Reshaping a nanobody interface against a YbjN domain-containing protein

The target is a YbjN domain-containing protein from Actinomycetes: MTSWTEVINYVRIRYEVLEENDDWLRFRLETEGDRTQQVSVHYAPDTLELSSPVGWADKIDMGKLRERAGAEKVGEVDVVDGVALLKHSVPVTDLGVREDFEPALKQIVANADRFERELAGTDDF

The starting binder is a nanobody: QVQLVESGGGLVQAGGSLRLSCAASGLIVRGYAMGWFRQAPGKEREFVAAISYRGSTEYADSVKGRFTISRDNSKNTQYLQMNSLKPEDTAVYYCAAGSYGFSTNSSLYRYWGQGTQVTVSS

Predicted starting complex, target first:
């Protein structure tokens, strides 16, 4: 049985929590080159959905972003409030936060931060 | 529950100064892009200033050199210092926070305060 509380506690100990409510939280991580990246995690009964921003949808080449994300198999692309997000869902049934959540978190952060750098040229997220 | 509360508005003579404050709860100001917008009667809401979570700033051309956005992370508050005020600066000023980043486009900010009135008399 996955524990949302375990995910929350994992994050609170390690990262700066920016906002949280009953079924999601938002925080920021340091990445390579003194950059940072924002992540949101949404809890549903059997999955965690991680998302991380890449840039403003009307300022970057969305076609290139979707092509790159698909070809590299690093997640789906969505647009929320005008922001392009990289999204990835993790099944958490019967596994620990460290075995599934931590690797997925590191992967989405690295990929979204890289796409932001390459497609937007910013570190605003 | 995110809440942004503006204060510091009021009546001031042209050429005067005001400092607006925006106190936040439910989010950490340091981690968000923060902005100021204003709306005069009969006009659309317009961008005034923004500060990214890293401290980079942007200003509308009409206020550049006169207004300064800043923040005090220990008080979870952002500020707009307004100098050399003109009657054209008369408006309701709104504090805003962007979920993901900052923009001059008001539709891209998730959280908003209720506004504080600034009136500049000639």
């Amino acid at each position: 049985m996955t524990s949302w509380t375990e995910v929350i506690n994992y994050v609170r100990i390690r990262y700066e929590v920016l906002e949280e409510n009953d079924d999601w939280l938002r925080f920021r991580l340091e990445t390579e080159g003194d950059r940072t990246q924002q992540v949101s995690v949404h809890y549903a009964p059997d999955t965690l959905e991680l998302s991380s921003p890449v840039g403003w949808a009307d300022k970057i080449d969305m076609g290139k972003l979707r092509e790159r994300a698909g070809a590299e198999k690093v997640g789906e692309v969505d647009v929320v409030d005008g922001v392009a997000l990289l999204k990835h869902s993790v099944p958490v049934t019967d596994l620990g936060v460290r075995e599934d959540f931590e690797p997925a978190l590191k992967q989405i952060v690295a990929n979204a931060d890289r796409f932001e750098r390459e497609l937007a040229g910013t570190d605003d997220f | 529950q995110v809440q942004l509360v503006e204060s510091g508005g009021g009546l001031v003579q042209a050429g005067g100064s005001l400092r607006l404050s925006c106190a936040a709860s439910g989010l950490i100001v340091r981690g968000y892009a923060m902005g100021w917008f204003r709306q005069a009667p009969g006009k659309e809401r317009e961008f005034v200033a923004a500060i990214s979570y890293r401290g980079s700033t942007e200003y509308a051309d009409s206020v550049k050199g006169r207004f300064t956005i800043s923040r005090d992370n220990s008080k979870n508050t952002q500020y707009l210092q307004m100098n050399s005020l003109k009657p054209e600066d008369t408006a309701v000023y709104y504090c805003a926070a962007g979920s993901y980043g900052f923009s001059t486009n008001s539709s891209l900010y998730r959280y908003w305060g209720q506004g504080t009135q600034v009136t500049v008399s000639s």

The site spans strands and loops, mixing acidic residues (Glu16, Glu19, Asp123, Asp124) with nonpolar ones (Pro53, Trp56, Val83, Phe125). The nanobody meets it with three loops, CDR1, CDR2 and CDR3. All mutations are in the binder, and numbering is sequential along each chain rather than following an antibody scheme. Every structure and outcome here is a computational prediction, not a laboratory measurement.

The first variant changes leucine 27 to phenylalanine, serine 99 to glycine, glycine 101 to leucine and tyrosine 111 to leucine. Predicted affinity weakens relative to the starting design, the current lead. Leucine cannot reproduce Tyr111's side-chain hydrogen bonding, so the bond to target Glu19 is at risk, but the variant cannot be placed reliably enough to tell.

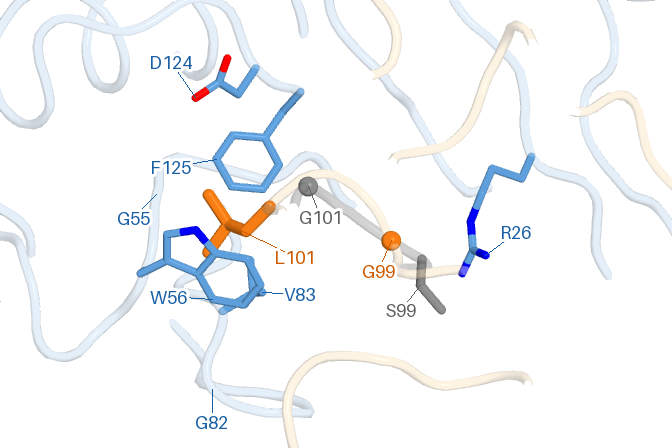
Glycine 101 to leucine and serine 99 to glycine are overlaid on the earlier pose near target Trp56 and Phe125, with old side chains gray, new ones orange and target residues blue. These views use one predicted model apiece and draw its polar contacts as dashes; the text goes by what most predictions agree on, which may be fewer bonds.

Taken together, glycine 26 to histidine, glycine 31 to asparagine, serine 99 to asparagine and tyrosine 111 to histidine are expected to loosen binding. Both glycines graze target Leu18, so added side chains might crowd it, although the new pose is uncertain.

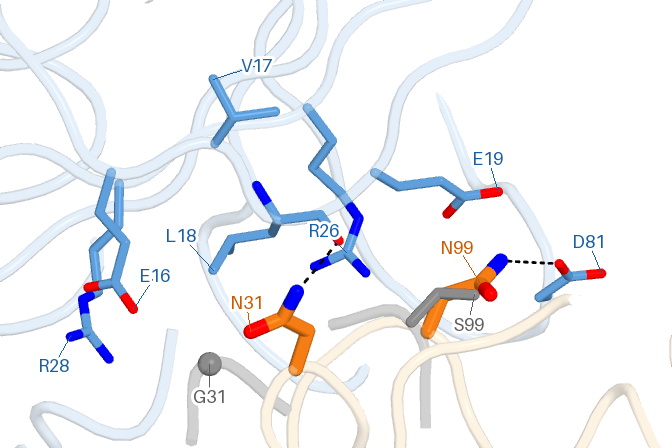
Serine 99 to asparagine and glycine 31 to asparagine are shown with target Leu18, Arg26 and Arg28.

For isoleucine 28 to threonine alone, the prediction is poorer binding. This CDR1 isoleucine only brushes target Glu16, Val17 and Leu18, and with no dependable new pose, the contacts do not explain the loss.

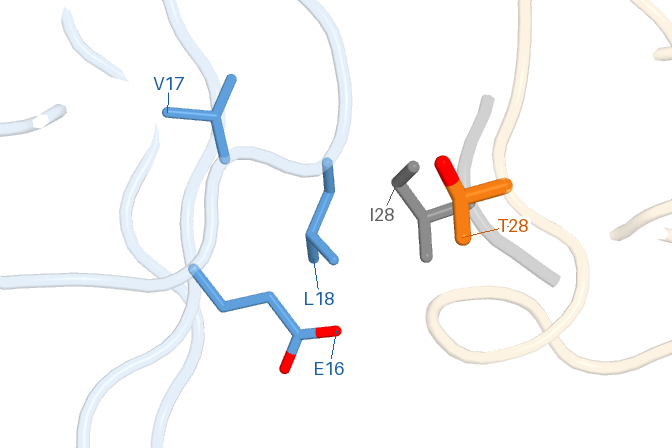
Isoleucine 28 to threonine is shown beside target Glu16, Val17 and Leu18.

Where the mutation is serine 52 to isoleucine, computed affinity slips. Ser52 has no stable target contact. A branched side chain could disturb CDR2, but no reliable pose confirms this.

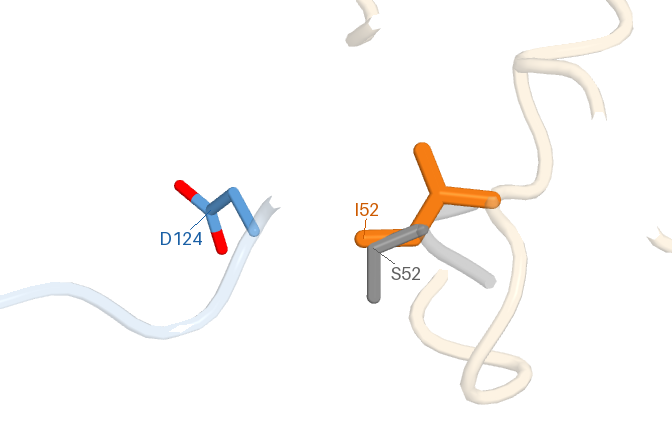
Serine 52 to isoleucine is shown near target Asp124.

Combining tyrosine 32 to phenylalanine, arginine 54 to lysine, serine 99 to threonine and tyrosine 100 to valine appears detrimental to modelled binding. In the current lead, Tyr32 hydrogen-bonds to target Glu19, and Tyr100 rests against target Pro53, Val83, Leu85 and Phe125. The new contacts are unresolved, but phenylalanine lacks the hydroxyl and valine covers less surface.

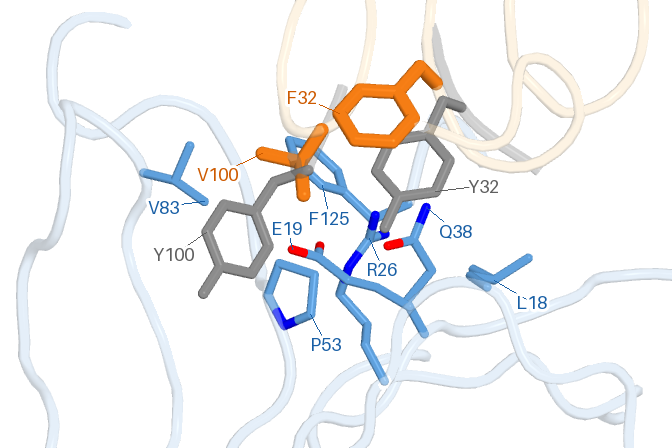
Tyrosine 100 to valine and tyrosine 32 to phenylalanine are shown with target Glu19, Pro53, Val83 and Phe125.

Changing isoleucine 28 to methionine, tyrosine 53 to glycine and arginine 110 to histidine lowers predicted affinity. Tyr53 in CDR2 lies against target Arg28, Asp124 and Phe125 and hydrogen-bonds to Thr36. Glycine presumably gives up that packing, though its placement is uncertain.

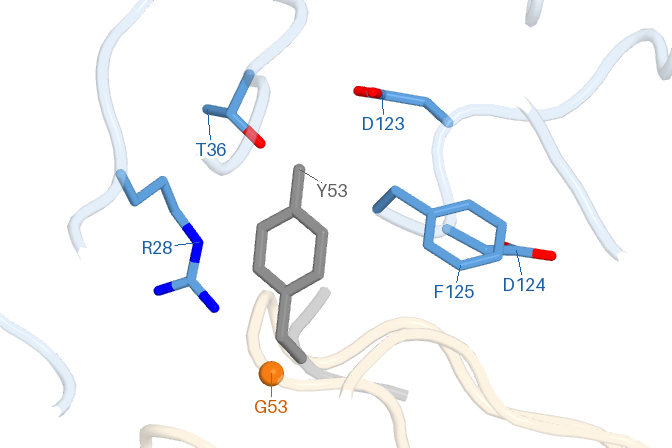
Tyrosine 53 to glycine is shown with target Arg28, Thr36 and Asp124.

A variant with tyrosine 32 to phenylalanine, arginine 54 to tyrosine, serine 99 to asparagine and tyrosine 100 to phenylalanine is expected to bind less tightly than the current lead. No clear pose emerges. One possible cost is Arg54's salt bridge to target Asp123, which neutral tyrosine cannot form.

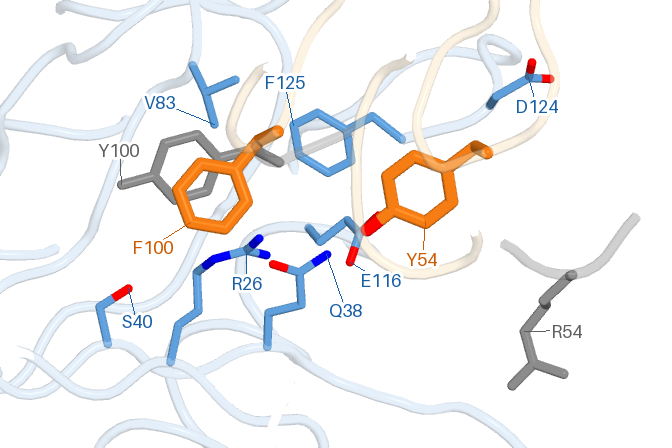
Tyrosine 100 to phenylalanine and arginine 54 to tyrosine are shown with target Val83, Asp124 and Phe125.

For glycine 26 to aspartate, leucine 27 to tyrosine and tyrosine 100 to leucine, the computed result is poorer binding. The geometry is unsettled, but an acid near target Glu19 and the loss of Tyr100's ring are both plausible liabilities.

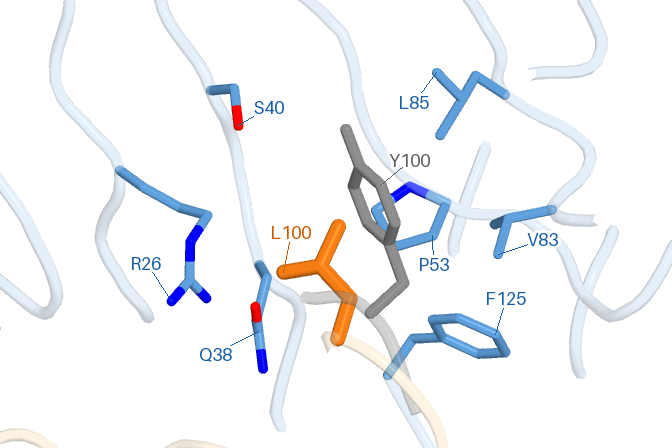
Tyrosine 100 to leucine is shown with target Pro53, Val83, Leu85 and Phe125.

With isoleucine 28 to threonine, serine 56 to arginine, serine 99 to proline and serine 103 to histidine, predicted affinity climbs. Arg56 forms a salt bridge with target Asp124, where serine had no lasting contact. Pro99 keeps the backbone hydrogen bond to target Gln38 and adds one to Arg26. Whereas Ser103 only grazed target Trp56, His103 lies against Trp56, Asp58 and Lys59 and hydrogen-bonds to Asp58.

No single mutation can take the credit, and Thr28, unfavorable alone and without a steady contact here, may be a passenger. All four carry forward into the current lead.

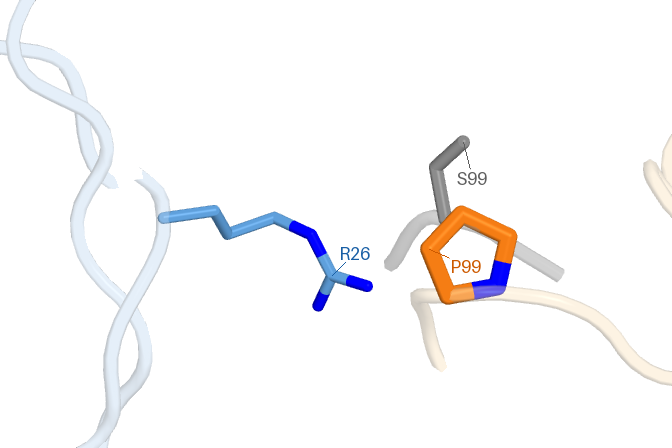
Serine 99 to proline is shown beside target Arg26.

The combination of arginine 30 to tyrosine, tyrosine 53 to phenylalanine and tyrosine 100 to glycine appears severely detrimental to modelled binding. Its pose is unreliable, but it removes the charge paired with target Glu16, a hydroxyl by target Thr36 and the ring covering the nonpolar patch.

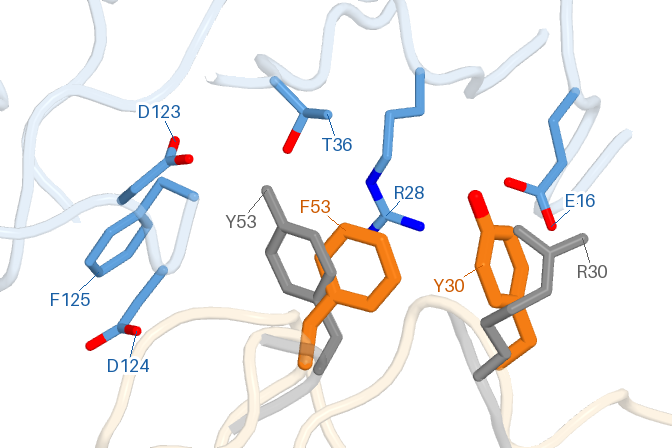
Arginine 30 to tyrosine and tyrosine 53 to phenylalanine are overlaid on the earlier pose near target Glu16, Arg28 and Thr36.

Changing tyrosine 32 to glycine, tyrosine 53 to glutamate, phenylalanine 102 to tyrosine and histidine 103 to leucine greatly weakens predicted affinity. Glu53 might repel target Asp124, and leucine lacks histidine's means of bonding to target Asp58. Without a trustworthy pose, these explanations remain inferences.

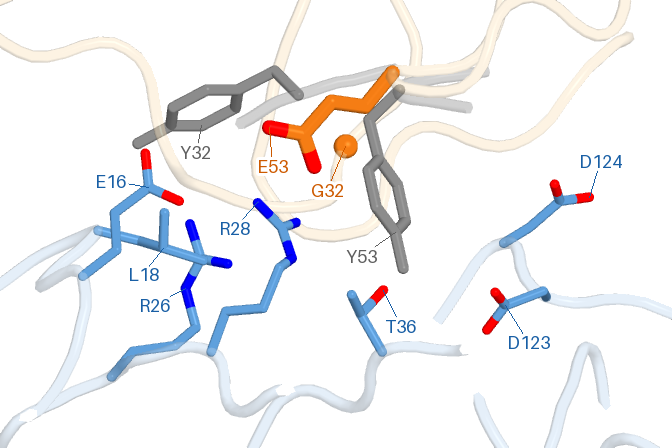
Tyrosine 53 to glutamate and tyrosine 32 to glycine are overlaid on the earlier pose near target Arg26, Arg28 and Asp124.

Taken together, tyrosine 53 to phenylalanine, proline 99 to leucine, glycine 101 to lysine and leucine 108 to alanine are expected to leave binding far weaker. The new contacts are unknown. Losing proline may relax CDR3, while alanine may fall short of target Trp56, which Leu108 touches.

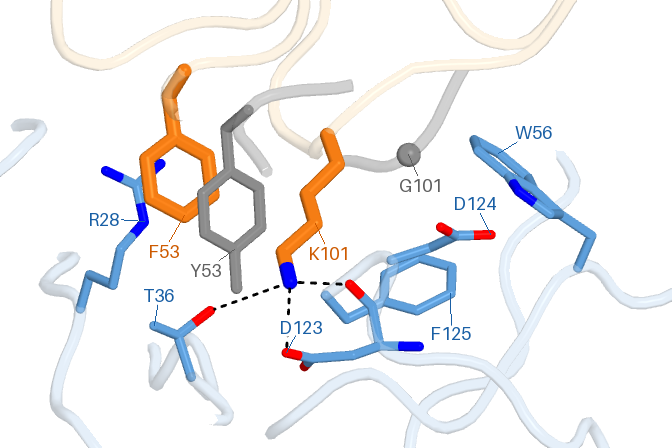
Glycine 101 to lysine and tyrosine 53 to phenylalanine are shown with target Arg28, Trp56 and Asp124.

For proline 99 to aspartate, tyrosine 100 to leucine and histidine 103 to asparagine, the prediction is much poorer binding. These CDR3 positions engage target Gln38, Phe125 and Asp58, respectively, among others. The variant has no convincing pose, so their contributions cannot be separated.

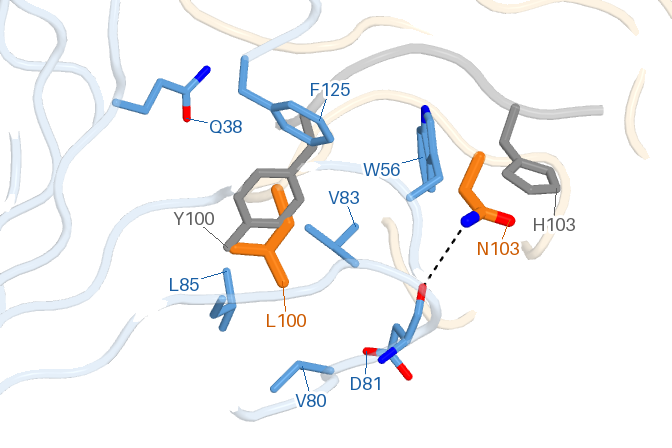
Tyrosine 100 to leucine and histidine 103 to asparagine are shown with target Trp56, Val83 and Phe125.

Where the only mutation is phenylalanine 102 to proline, computed affinity climbs sharply. Pro102 keeps the backbone hydrogen bond to target Trp56 and adds packing against Asp124, although binder Pro99 loses its bond to target Arg26. Proline restricts backbone rotation and may hold CDR3 in a shape that suits the site. This variant becomes the current lead.

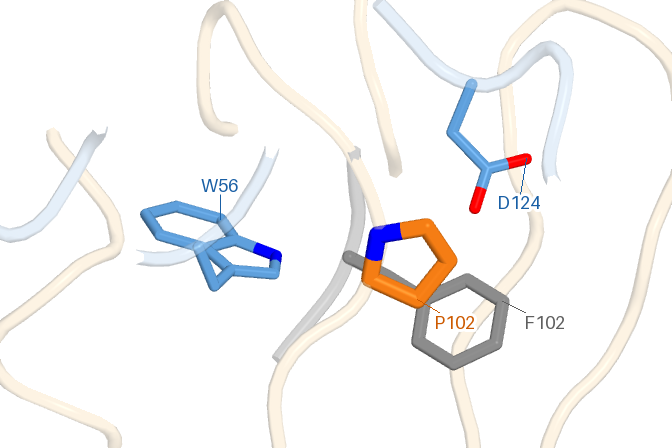
Phenylalanine 102 to proline is shown with target Trp56 and Asp124.

Adding tyrosine 53 to histidine, glycine 98 to asparagine and threonine 104 to aspartate appears beneficial to modelled binding. His53 retains the packing against target Arg28 and Asp124 but gives up the hydrogen bond to Thr36. Asn98 gains contact with target Trp56, while position 104 has no stable contact before or after. Binder Pro99 also recovers its bond to target Arg26. The gain belongs to the set, and all three mutations join the current lead.

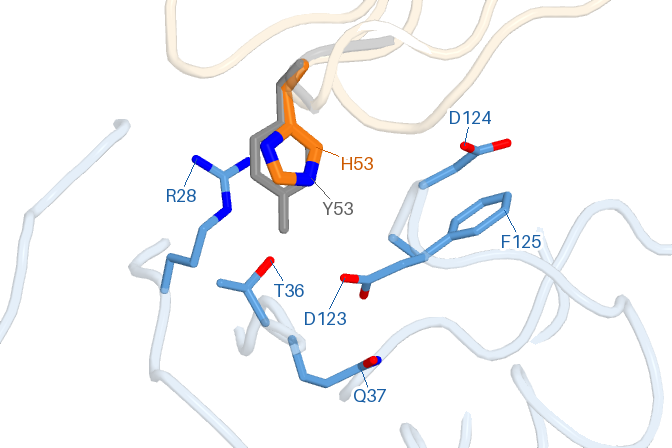
Tyrosine 53 to histidine is shown with target Arg28, Thr36 and Asp124.

Mutating glycine 101 to glutamate greatly weakens predicted affinity. Glycine only skims target Trp56, Asp124 and Phe125, whereas glutamate presses against all three and hydrogen-bonds to Thr122. However, its negative charge sits close to target Glu116 and Asp124. Repulsion, or the loss of glycine's backbone freedom, probably outweighs the added contacts, and the mutation is not kept.

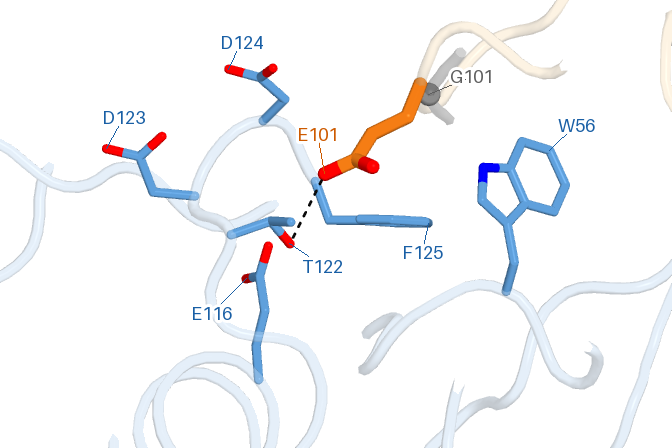
Glycine 101 to glutamate is shown with target Trp56, Glu116, Thr122 and Asp124.

The best design overall carries Thr28, His53, Arg56, Asn98, Pro99, Pro102, His103 and Asp104. It has a confidently modelled interface and is predicted to bind far better than the starting nanobody: QVQLVESGGGLVQAGGSLRLSCAASGLTVRGYAMGWFRQAPGKEREFVAAISHRGRTEYADSVKGRFTISRDNSKNTQYLQMNSLKPEDTAVYYCAANPYGPHDNSSLYRYWGQGTQVTVSS

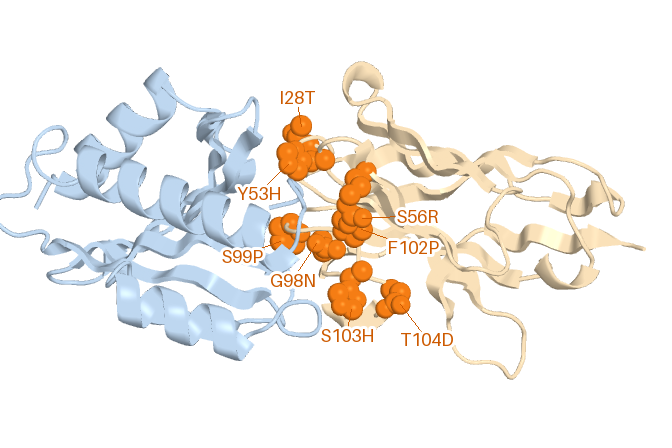
The final complex is shown with the target pale blue, the binder pale orange and side chains that differ from the start as orange spheres.

Against this target, the predictions favor positive charges facing the acidic residues: binder Arg30, Arg54, Arg56 and Arg110 pair with target Glu16, Asp123, Asp124 and Glu19, respectively. In CDR3 they favor proline at 102, the only gain isolated by a single mutation, and, less certainly, proline at 99. Binder Asn98, Tyr100, His103 and Leu108 gather around target Trp56, with Tyr100's broad ring also covering target Pro53, Val83 and Phe125. A polar ring at binder position 53 suits target Arg28 and Asp124.

The predictions argue against replacing binder Tyr100, though it is only ever changed alongside other residues. They also favor keeping glycine at 101, and above all avoiding glutamate there, beside the target's own acids.